# A nanobody against a Clostridioides difficile transcription antiterminator

The target is a transcription antiterminator from Clostridioides difficile, possibly a single domain of the protein. Its site spans helices, strands and a loop, mixing nonpolar surface with charged side chains. The binder is a 126-residue nanobody. All structures and outcomes described here are computed, not measured.

Target sequence: MKKKKITSRQKKIILMIVENSKKNIPITISEIAGTLELSSRTVLRDMSGIEKWFDENDFNFVKKPGVGLILEENIENQNFIIEC

Starting nanobody: QVQLQESGGGLVQAGGSLRLSCAASGNTDRIYATGWYRQAPGKERELVASIYRNGRTIYADSVKGRFTISRDNAKNTVYLQMNSLKPEDTAVYYCAALTIEIDEFYYHEASLWDYWGQGTQVTVSS

Backbone model:
């Protein structure tokens, strides 16, 4: 029922969001794409599943207009995501 | 391939109005959304307004109630009607086109838009 399916590529994107969020640094689609050597279009296609995954696990994923993407979570939850 | 050409910029007094046009040519059937960005000197480009293929419109808070985006499909042209202009609206205005459907949040990331016009200057004097 609450099972979610994310790809290996989506996991890499999630980890980037979490690592930047630990530094309190929002991240953009273009920055993710550049770092992972993907097109921005590929990253965009992955984002709906990533957002659903954050929502299904009750993680506070925030889209800040004009700034970027950030996960507003405590360090325990951040570490939990990384260790999965 | 899509080409975009802006027109209608110019000098206007505060409180005045201008209408910008963005004429699209080429493979225009691929356009999913058309938007207007503006860039003031020393600032980053910011989304002003956008219109989806289905007619839905989105506006920046700073222009709501003053600007209206519209589309004439027969002419492949998108318009930005700018009323009650203020000096802070002074900027180069760019038309941009997006060829994929994405969450409206991502419209704010200018680098994701596929095609851009050359820009048209709008100057609002006090």
């Amino acid at each position: 029922m609450k099972k979610k399916k994310i790809t290996s590529r989506q996991k890499k994107i999630i980890l980037m969001i979490v690592e930047n969020s630990k530094k309190n640094i929002p991240i953009t689609i273009s920055e993710i794409a550049g770092t992972l050597e993907l097109s921005s279009r590929t990253v965009l296609r992955d984002m709906s599943g990533i957002e659903k995954w954050f929502d299904e696990n009750d993680f506070n994923f925030v889209k800040k207009p004009g700034v970027g993407l950030i996960l507003e979570e405590n360090i325990e939850n951040q570490n939990f995501i990384i260790e999965c | 391939q899509v080409q975009l050409q802006e027109s209608g910029g110019g000098l206007v007094q505060a409180g005045g109005s201008l209408r910008l046009s963005c004429a699209a040519s080429g493979n225009t059937d691929r356009i999913y959304a058309t938007g207007w960005y503006r860039q003031a000197p020393g600032k980053e480009r910011e989304l002003v307004a956008s219109i989806y293929r289905n007619g839905r419109t989105i506006y920046a808070d700073s222009v709501k109630g003053r600007f209206t985006i519209s589309r004439d499909n027969a002419k492949n042209t998108v318009y930005l009607q700018m009323n009650s202009l203020k000096p802070e609206d002074t900027a180069v205005y760019y038309c941009a086109a997006l060829t994929i459907e994405i969450d409206e949040f991502y419209y704010h990331e200018a680098s994701l838009w596929d095609y851009w016009g050359q820009g048209t200057q709008v100057t609002v004097s006090s």

Numbering is sequential along each chain and follows no antibody scheme. The starting nanobody uses its third complementarity-determining region (CDR3) to cover the target's Ile29, Leu44 and Leu69 and to form salt bridges with the target's Arg41 and Lys63. Every substitution is in the binder, within CDR3 unless stated otherwise. Each variant is made from the running best, initially the starting nanobody.

## F105Q and H108N

If F105Q and H108N go ahead, the running best is predicted to remain the better binder. Phe105 lies against target residues Lys63, Lys64, Pro65 and Leu69, while His108 only grazes the target's Pro65 and Gly66. The variant has no reliable pose. Trading a well-packed ring for a polar amide is a plausible cause, though the two substitutions cannot be separated.

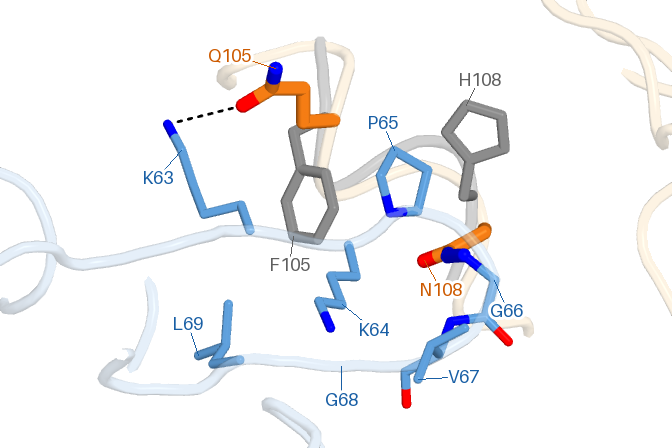
F105Q and H108N beside target residues Lys63 to Leu69, with old side chains gray, new ones orange and target residues blue. In every panel, a dashed line is a polar contact in that particular model; the description keeps to bonds found in a majority of the models.

## D103Q and L112F

Judged against the running best, the D103Q/L112F variant's predicted hold is looser. Asp103 pairs with the target's Lys63, and Leu112 rests on the target's Ile29 and Leu44. Glutamine lacks the charge and phenylalanine may be too bulky, but the new arrangement is uncertain.

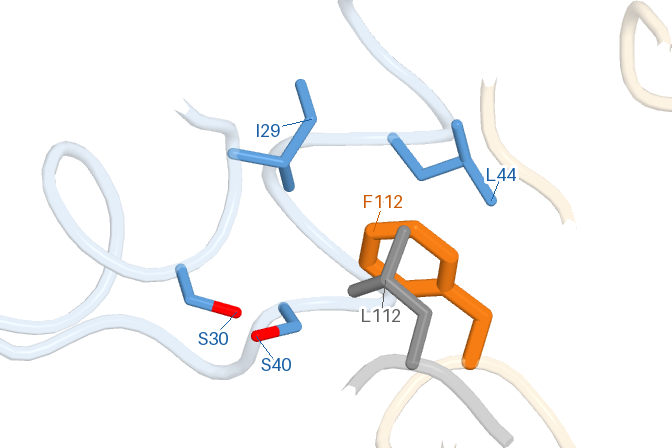
L112F beside target Ile29, Ser30, Ser40 and Leu44.

## D103M and E109T

With the running best as the baseline, D103M with E109T lowers predicted affinity. Methionine cannot keep the salt bridge to target Lys63. Threonine is probably too short to reproduce Glu109's hydrogen bonds to the target's Ser30 side chain and the backbone of its Ile29 and Ser30. No dependable pose emerges.

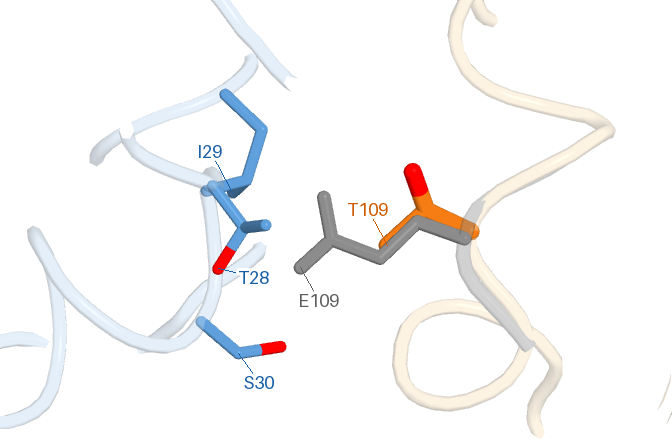
E109T beside target Thr28, Ile29 and Ser30, with the variant laid onto the earlier design's pose.

## F105Y and D114W

With F105Y and D114W, the binder is expected to hold the target less firmly. One substitution adds a hydroxyl to a packed ring, and the other removes the carboxylate that pairs with target Arg41. Either could explain why the variant finds no clear placement.

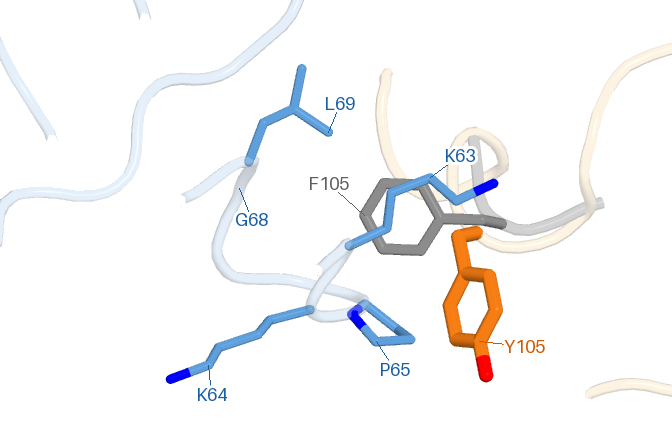
F105Y beside target Lys63, Lys64, Pro65 and Leu69.

## H108Y

Once H108Y is made, the running best is predicted to be outperformed. Where histidine only brushes the target's Pro65 and Gly66, tyrosine packs against them. A proline ring and the exposed backbone of glycine probably suit the larger aromatic face. Target Arg41 also exchanges a hydrogen bond with binder Thr99 for one with the backbone of binder Leu112. H108Y is carried forward.

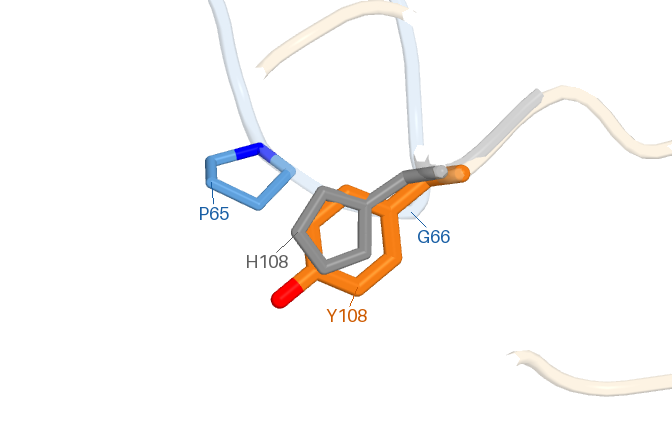
H108Y beside target Pro65 and Gly66.

## F105W and Y108W

Against the running best, the F105W/Y108W variant's computed hold is looser. Phe105 and Tyr108 share the target's Pro65 as a packing partner. Two indoles may crowd this loop, although the pose is too uncertain to show it.

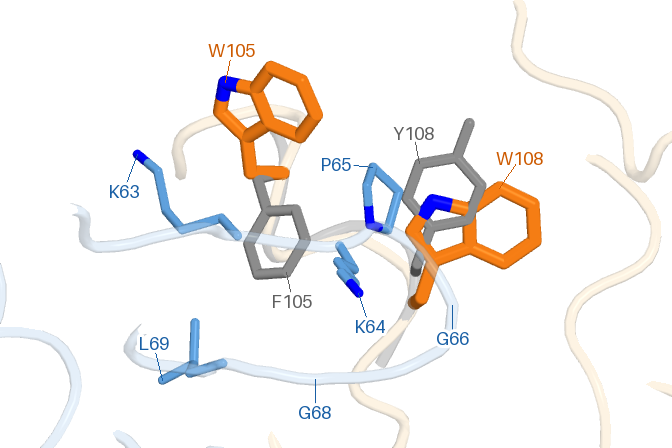
F105W and Y108W beside target Lys63, Pro65, Gly66 and Leu69.

## I100E and E109T

Relative to the running best, I100E with E109T sharply lowers predicted affinity. Ile100 leans on target Arg41, while Glu109 hydrogen-bonds to target Ile29 and Ser30. The variant cannot be placed reliably, and this comparison alone does not assign the loss to either substitution.

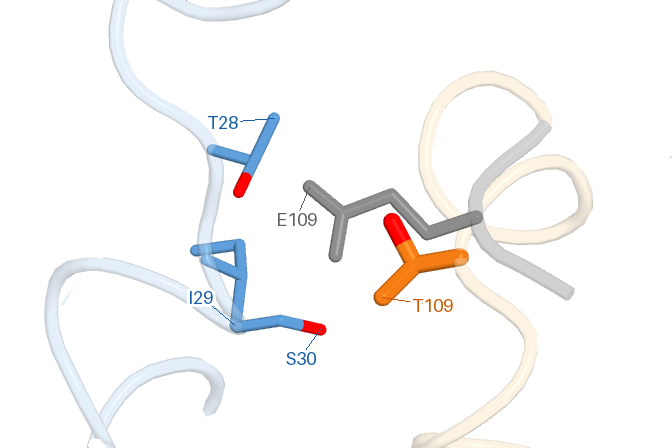
E109T beside target Thr28, Ile29 and Ser30.

## E109T

With E109T alone, the binder is predicted to hold the target far less firmly. No settled pose remains, so this substitution is enough to cause a large loss in the present background. The likely reason is that short, branched threonine cannot reach the target's Ile29 and Ser30 to hydrogen-bond as glutamate does.

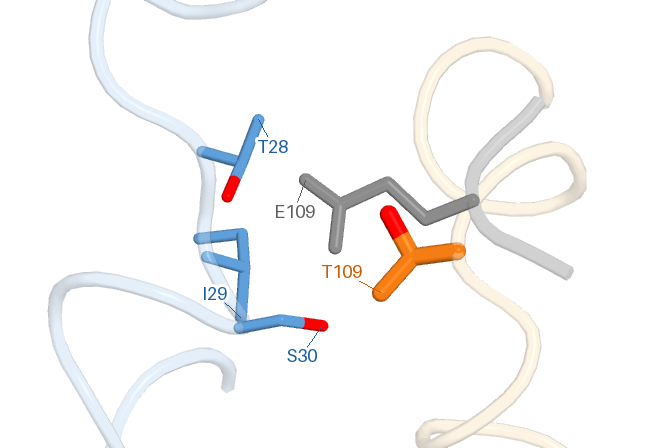
E109T near the target's Thr28 to Ser30 segment.

## L98Q and D114I

If L98Q and D114I go ahead, the running best is expected to stay the better binder. Leu98 makes only glancing contact with target Arg41, whereas Asp114 forms a salt bridge with it. The missing charge is the likelier cause, but the substitutions come together and give no trustworthy pose.

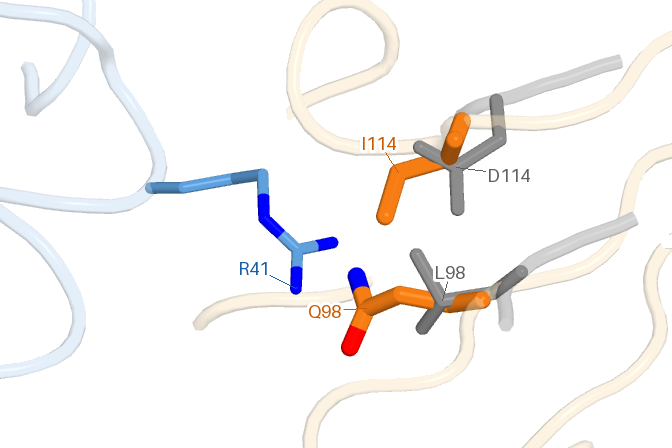
D114I and L98Q beside target Arg41.

## I100E and I102L

Judged against the running best, the I100E/I102L variant's predicted hold is firmer. Glu100 turns a packing contact with target Arg41 into a salt bridge, and Leu102 keeps isoleucine's contact with target Leu44. Nearby, binder Ser111 gains a hydrogen bond to target Ser40, and binder Leu112 trades target Ile29 for packing on Ser40 and Arg41.

Charge complementarity is an attractive explanation, though neither substitution is isolated. The earlier loss with I100E probably reflects its partner, E109T. Both I100E and I102L are carried forward.

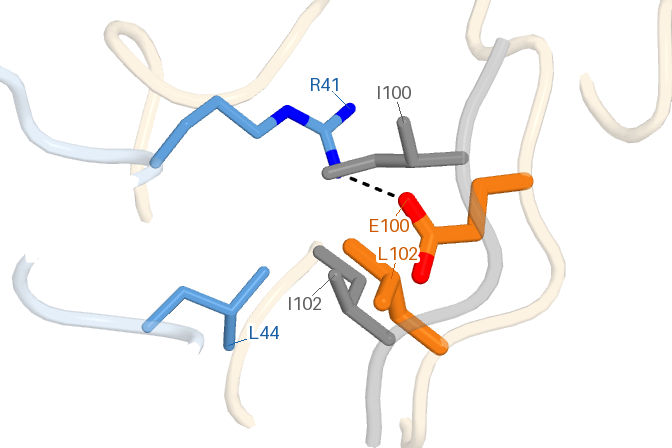
I100E and I102L beside target Arg41 and Leu44.

## Y106F and Y108R

With the running best as the baseline, Y106F with Y108R greatly lowers computed affinity. Tyr106 covers target Ile29 and Leu44 and hydrogen-bonds to target Glu51. Phenylalanine lacks the hydroxyl, while Arg108 replaces the ring on target Pro65 and Gly66 with a flexible cation near the target's lysines. Both may contribute, and the pose is unresolved.

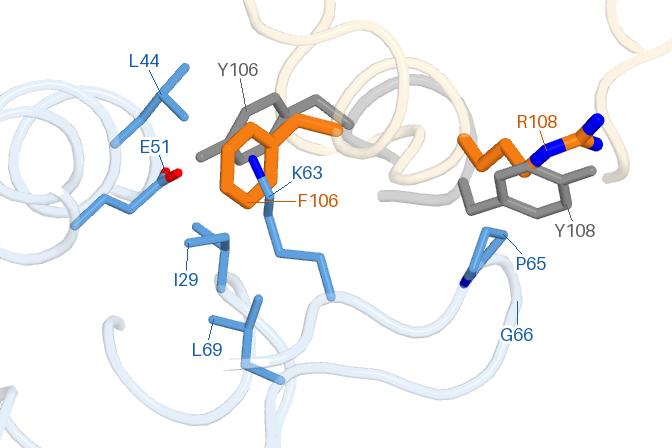
Y106F and Y108R beside target Ile29, Leu44, Glu51, Pro65 and Gly66.

## F105Y and Y106F

With F105Y and Y106F, the binder is modelled as holding the target less firmly. Both rings keep their packing partners, but position 106 loses its hydrogen bond to target Glu51, and the new hydroxyl at 105 gains none. The cost may come from the lost bond, from burying an unpaired hydroxyl, or from both.

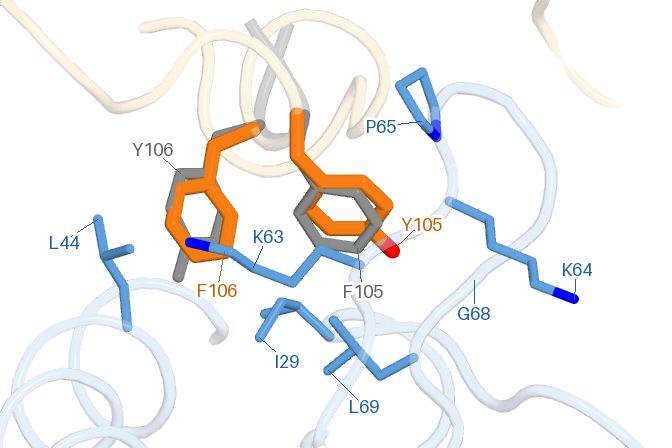
F105Y and Y106F beside target Ile29, Leu44, Lys63, Pro65 and Leu69.

## R30I and E109T

If R30I and E109T go ahead, the running best is predicted to be outperformed. Binder position 30, in CDR1, makes no persistent target contact as either residue. Thr109 retains packing on target Ile29 but gives up target Thr28 and the backbone hydrogen bonds. Elsewhere, binder Glu100 adds a salt bridge to target Arg45, binder Phe105 shifts from target Pro65 to Ile29, and binder Glu104 takes up Pro65.

The effect of E109T thus appears to depend on context. Glu109 has already lost its bond to the target's Ser30 side chain, so there may be less to give up. Removing binder Arg30, which lies near target Arg41 in the starting design, may also ease repulsion. Both substitutions are carried forward.

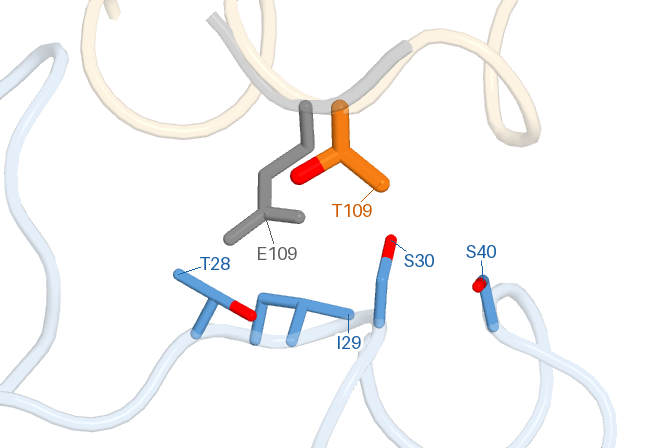
E109T beside target Thr28, Ile29, Ser30 and Ser40.

## F105W and Y108V

Compared with the running best, the F105W/Y108V variant's predicted hold is far looser. Phe105 now sits among target Ile29, Lys63, Lys64, Gly68 and Leu69. Tryptophan may overfill that space, and valine may be too short to cover the target's Pro65 and Gly66. No convincing pose results.

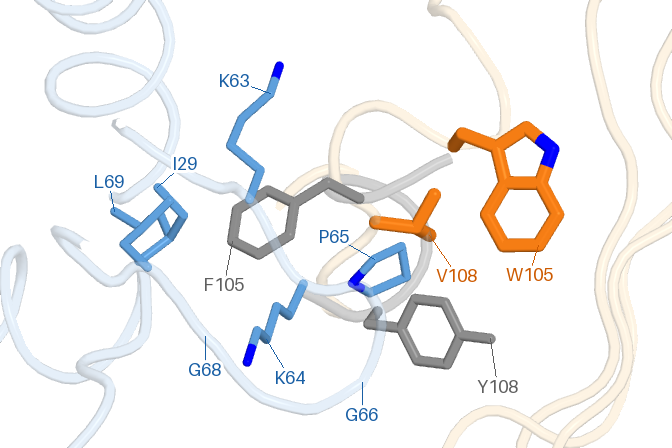
F105W and Y108V beside target Ile29, Pro65, Gly66 and Leu69, with the variant laid onto the earlier design's pose.

## F105L and Y106L

Relative to the running best, F105L with Y106L steeply lowers predicted affinity. The two rings span the target from its strands to Ile29, Leu44 and Met47, with Tyr106 also bonding to its Glu51. The leucine pair yields no reliable placement, suggesting that hydrophobicity alone cannot replace their shape and hydrogen bonding.

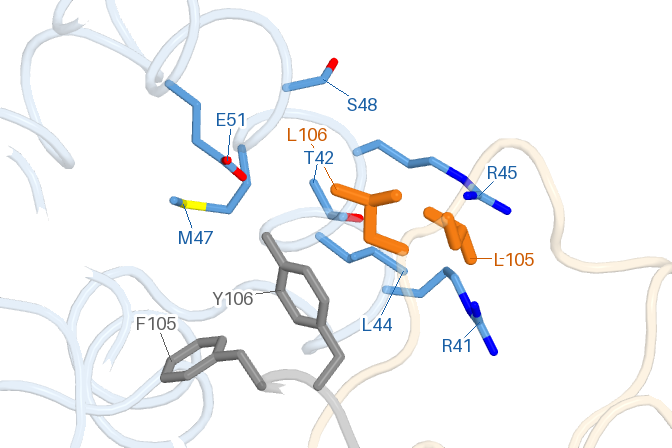
Y106L and F105L with target Leu44, Met47 and Glu51, with the variant laid onto the earlier design's pose.

## F105P

With F105P, the binder is expected to hold the target far less firmly. Proline removes the aromatic ring between target Ile29 and the strands, and it also constrains the CDR3 backbone. Either effect could account for the lack of a defined pose.

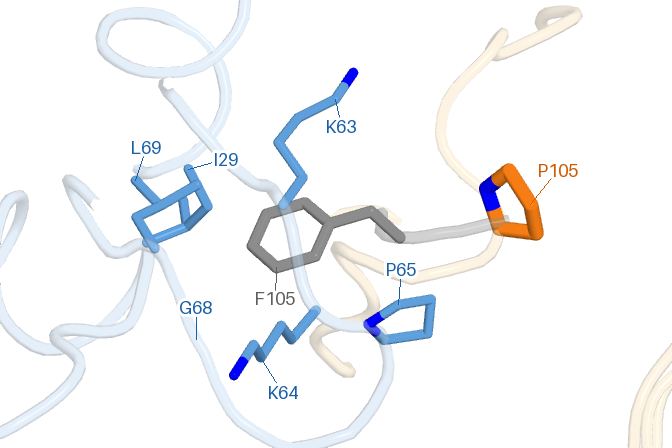
F105P beside target Ile29, Lys63, Lys64 and Leu69, with the variant laid onto the earlier design's pose.

## Y52D and E101D

Once Y52D and E101D are made, the running best is predicted to be outperformed. Neither position 52, in CDR2, nor position 101 touches the target consistently before or after, so the contacts do not explain the gain. Both substitutions are kept.

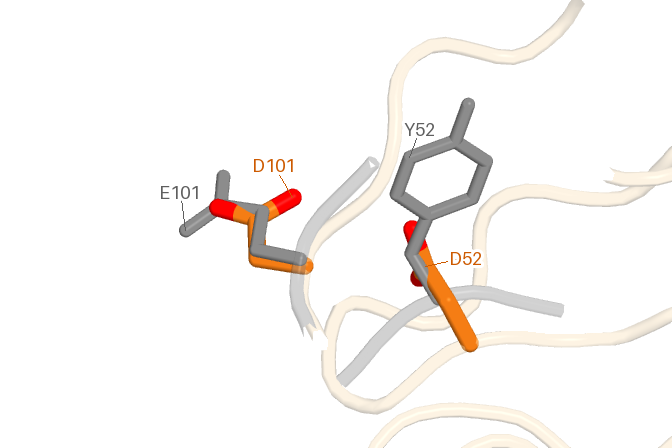
Y52D and E101D, with no target residue close enough to be drawn.

## The resulting design

The overall best carries R30I, Y52D, I100E, E101D, I102L, H108Y and E109T. It is predicted to bind far better than the starting nanobody, and its interface is modelled with confidence.

Final nanobody: QVQLQESGGGLVQAGGSLRLSCAASGNTDIIYATGWYRQAPGKERELVASIDRNGRTIYADSVKGRFTISRDNAKNTVYLQMNSLKPEDTAVYYCAALTEDLDEFYYYTASLWDYWGQGTQVTVSS

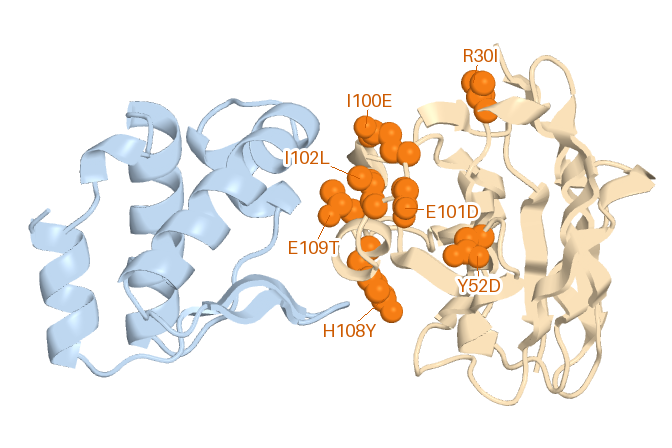
The whole final complex, with the target pale blue, the binder pale orange and side chains that differ from the start as orange spheres.

## What this target wants from a binder

The predictions favor a CDR3 that combines acidic side chains with an aromatic core. Binder Glu100 pairs with target Arg41 and Arg45, Asp114 with target Arg41, and Asp103 with target Lys63. Phenylalanine at 105 joins the target's Ile29 to its strands, and tyrosine at 108 covers its Pro65 and Gly66. Tyrosine at 106 packs against target Ile29, Leu44 and Met47, although its bond to Glu51 is absent from the final model.

Around this core, binder Leu102 and Leu112 supply aliphatic contact with target Leu44, while Ser111 and the Leu112 backbone hydrogen-bond to target Ser40 and Arg41, respectively. Position 109 is conditional: glutamate is favored in the earlier backgrounds, and threonine appears in an improved design only alongside R30I, I100E and I102L.

The predictions disfavor replacing Phe105, Tyr106 or Tyr108, even with other aromatics, and removing the charge at 103 or 114. Most of that evidence comes from paired substitutions, so it argues for preserving these features as a group more than it establishes the worth of each.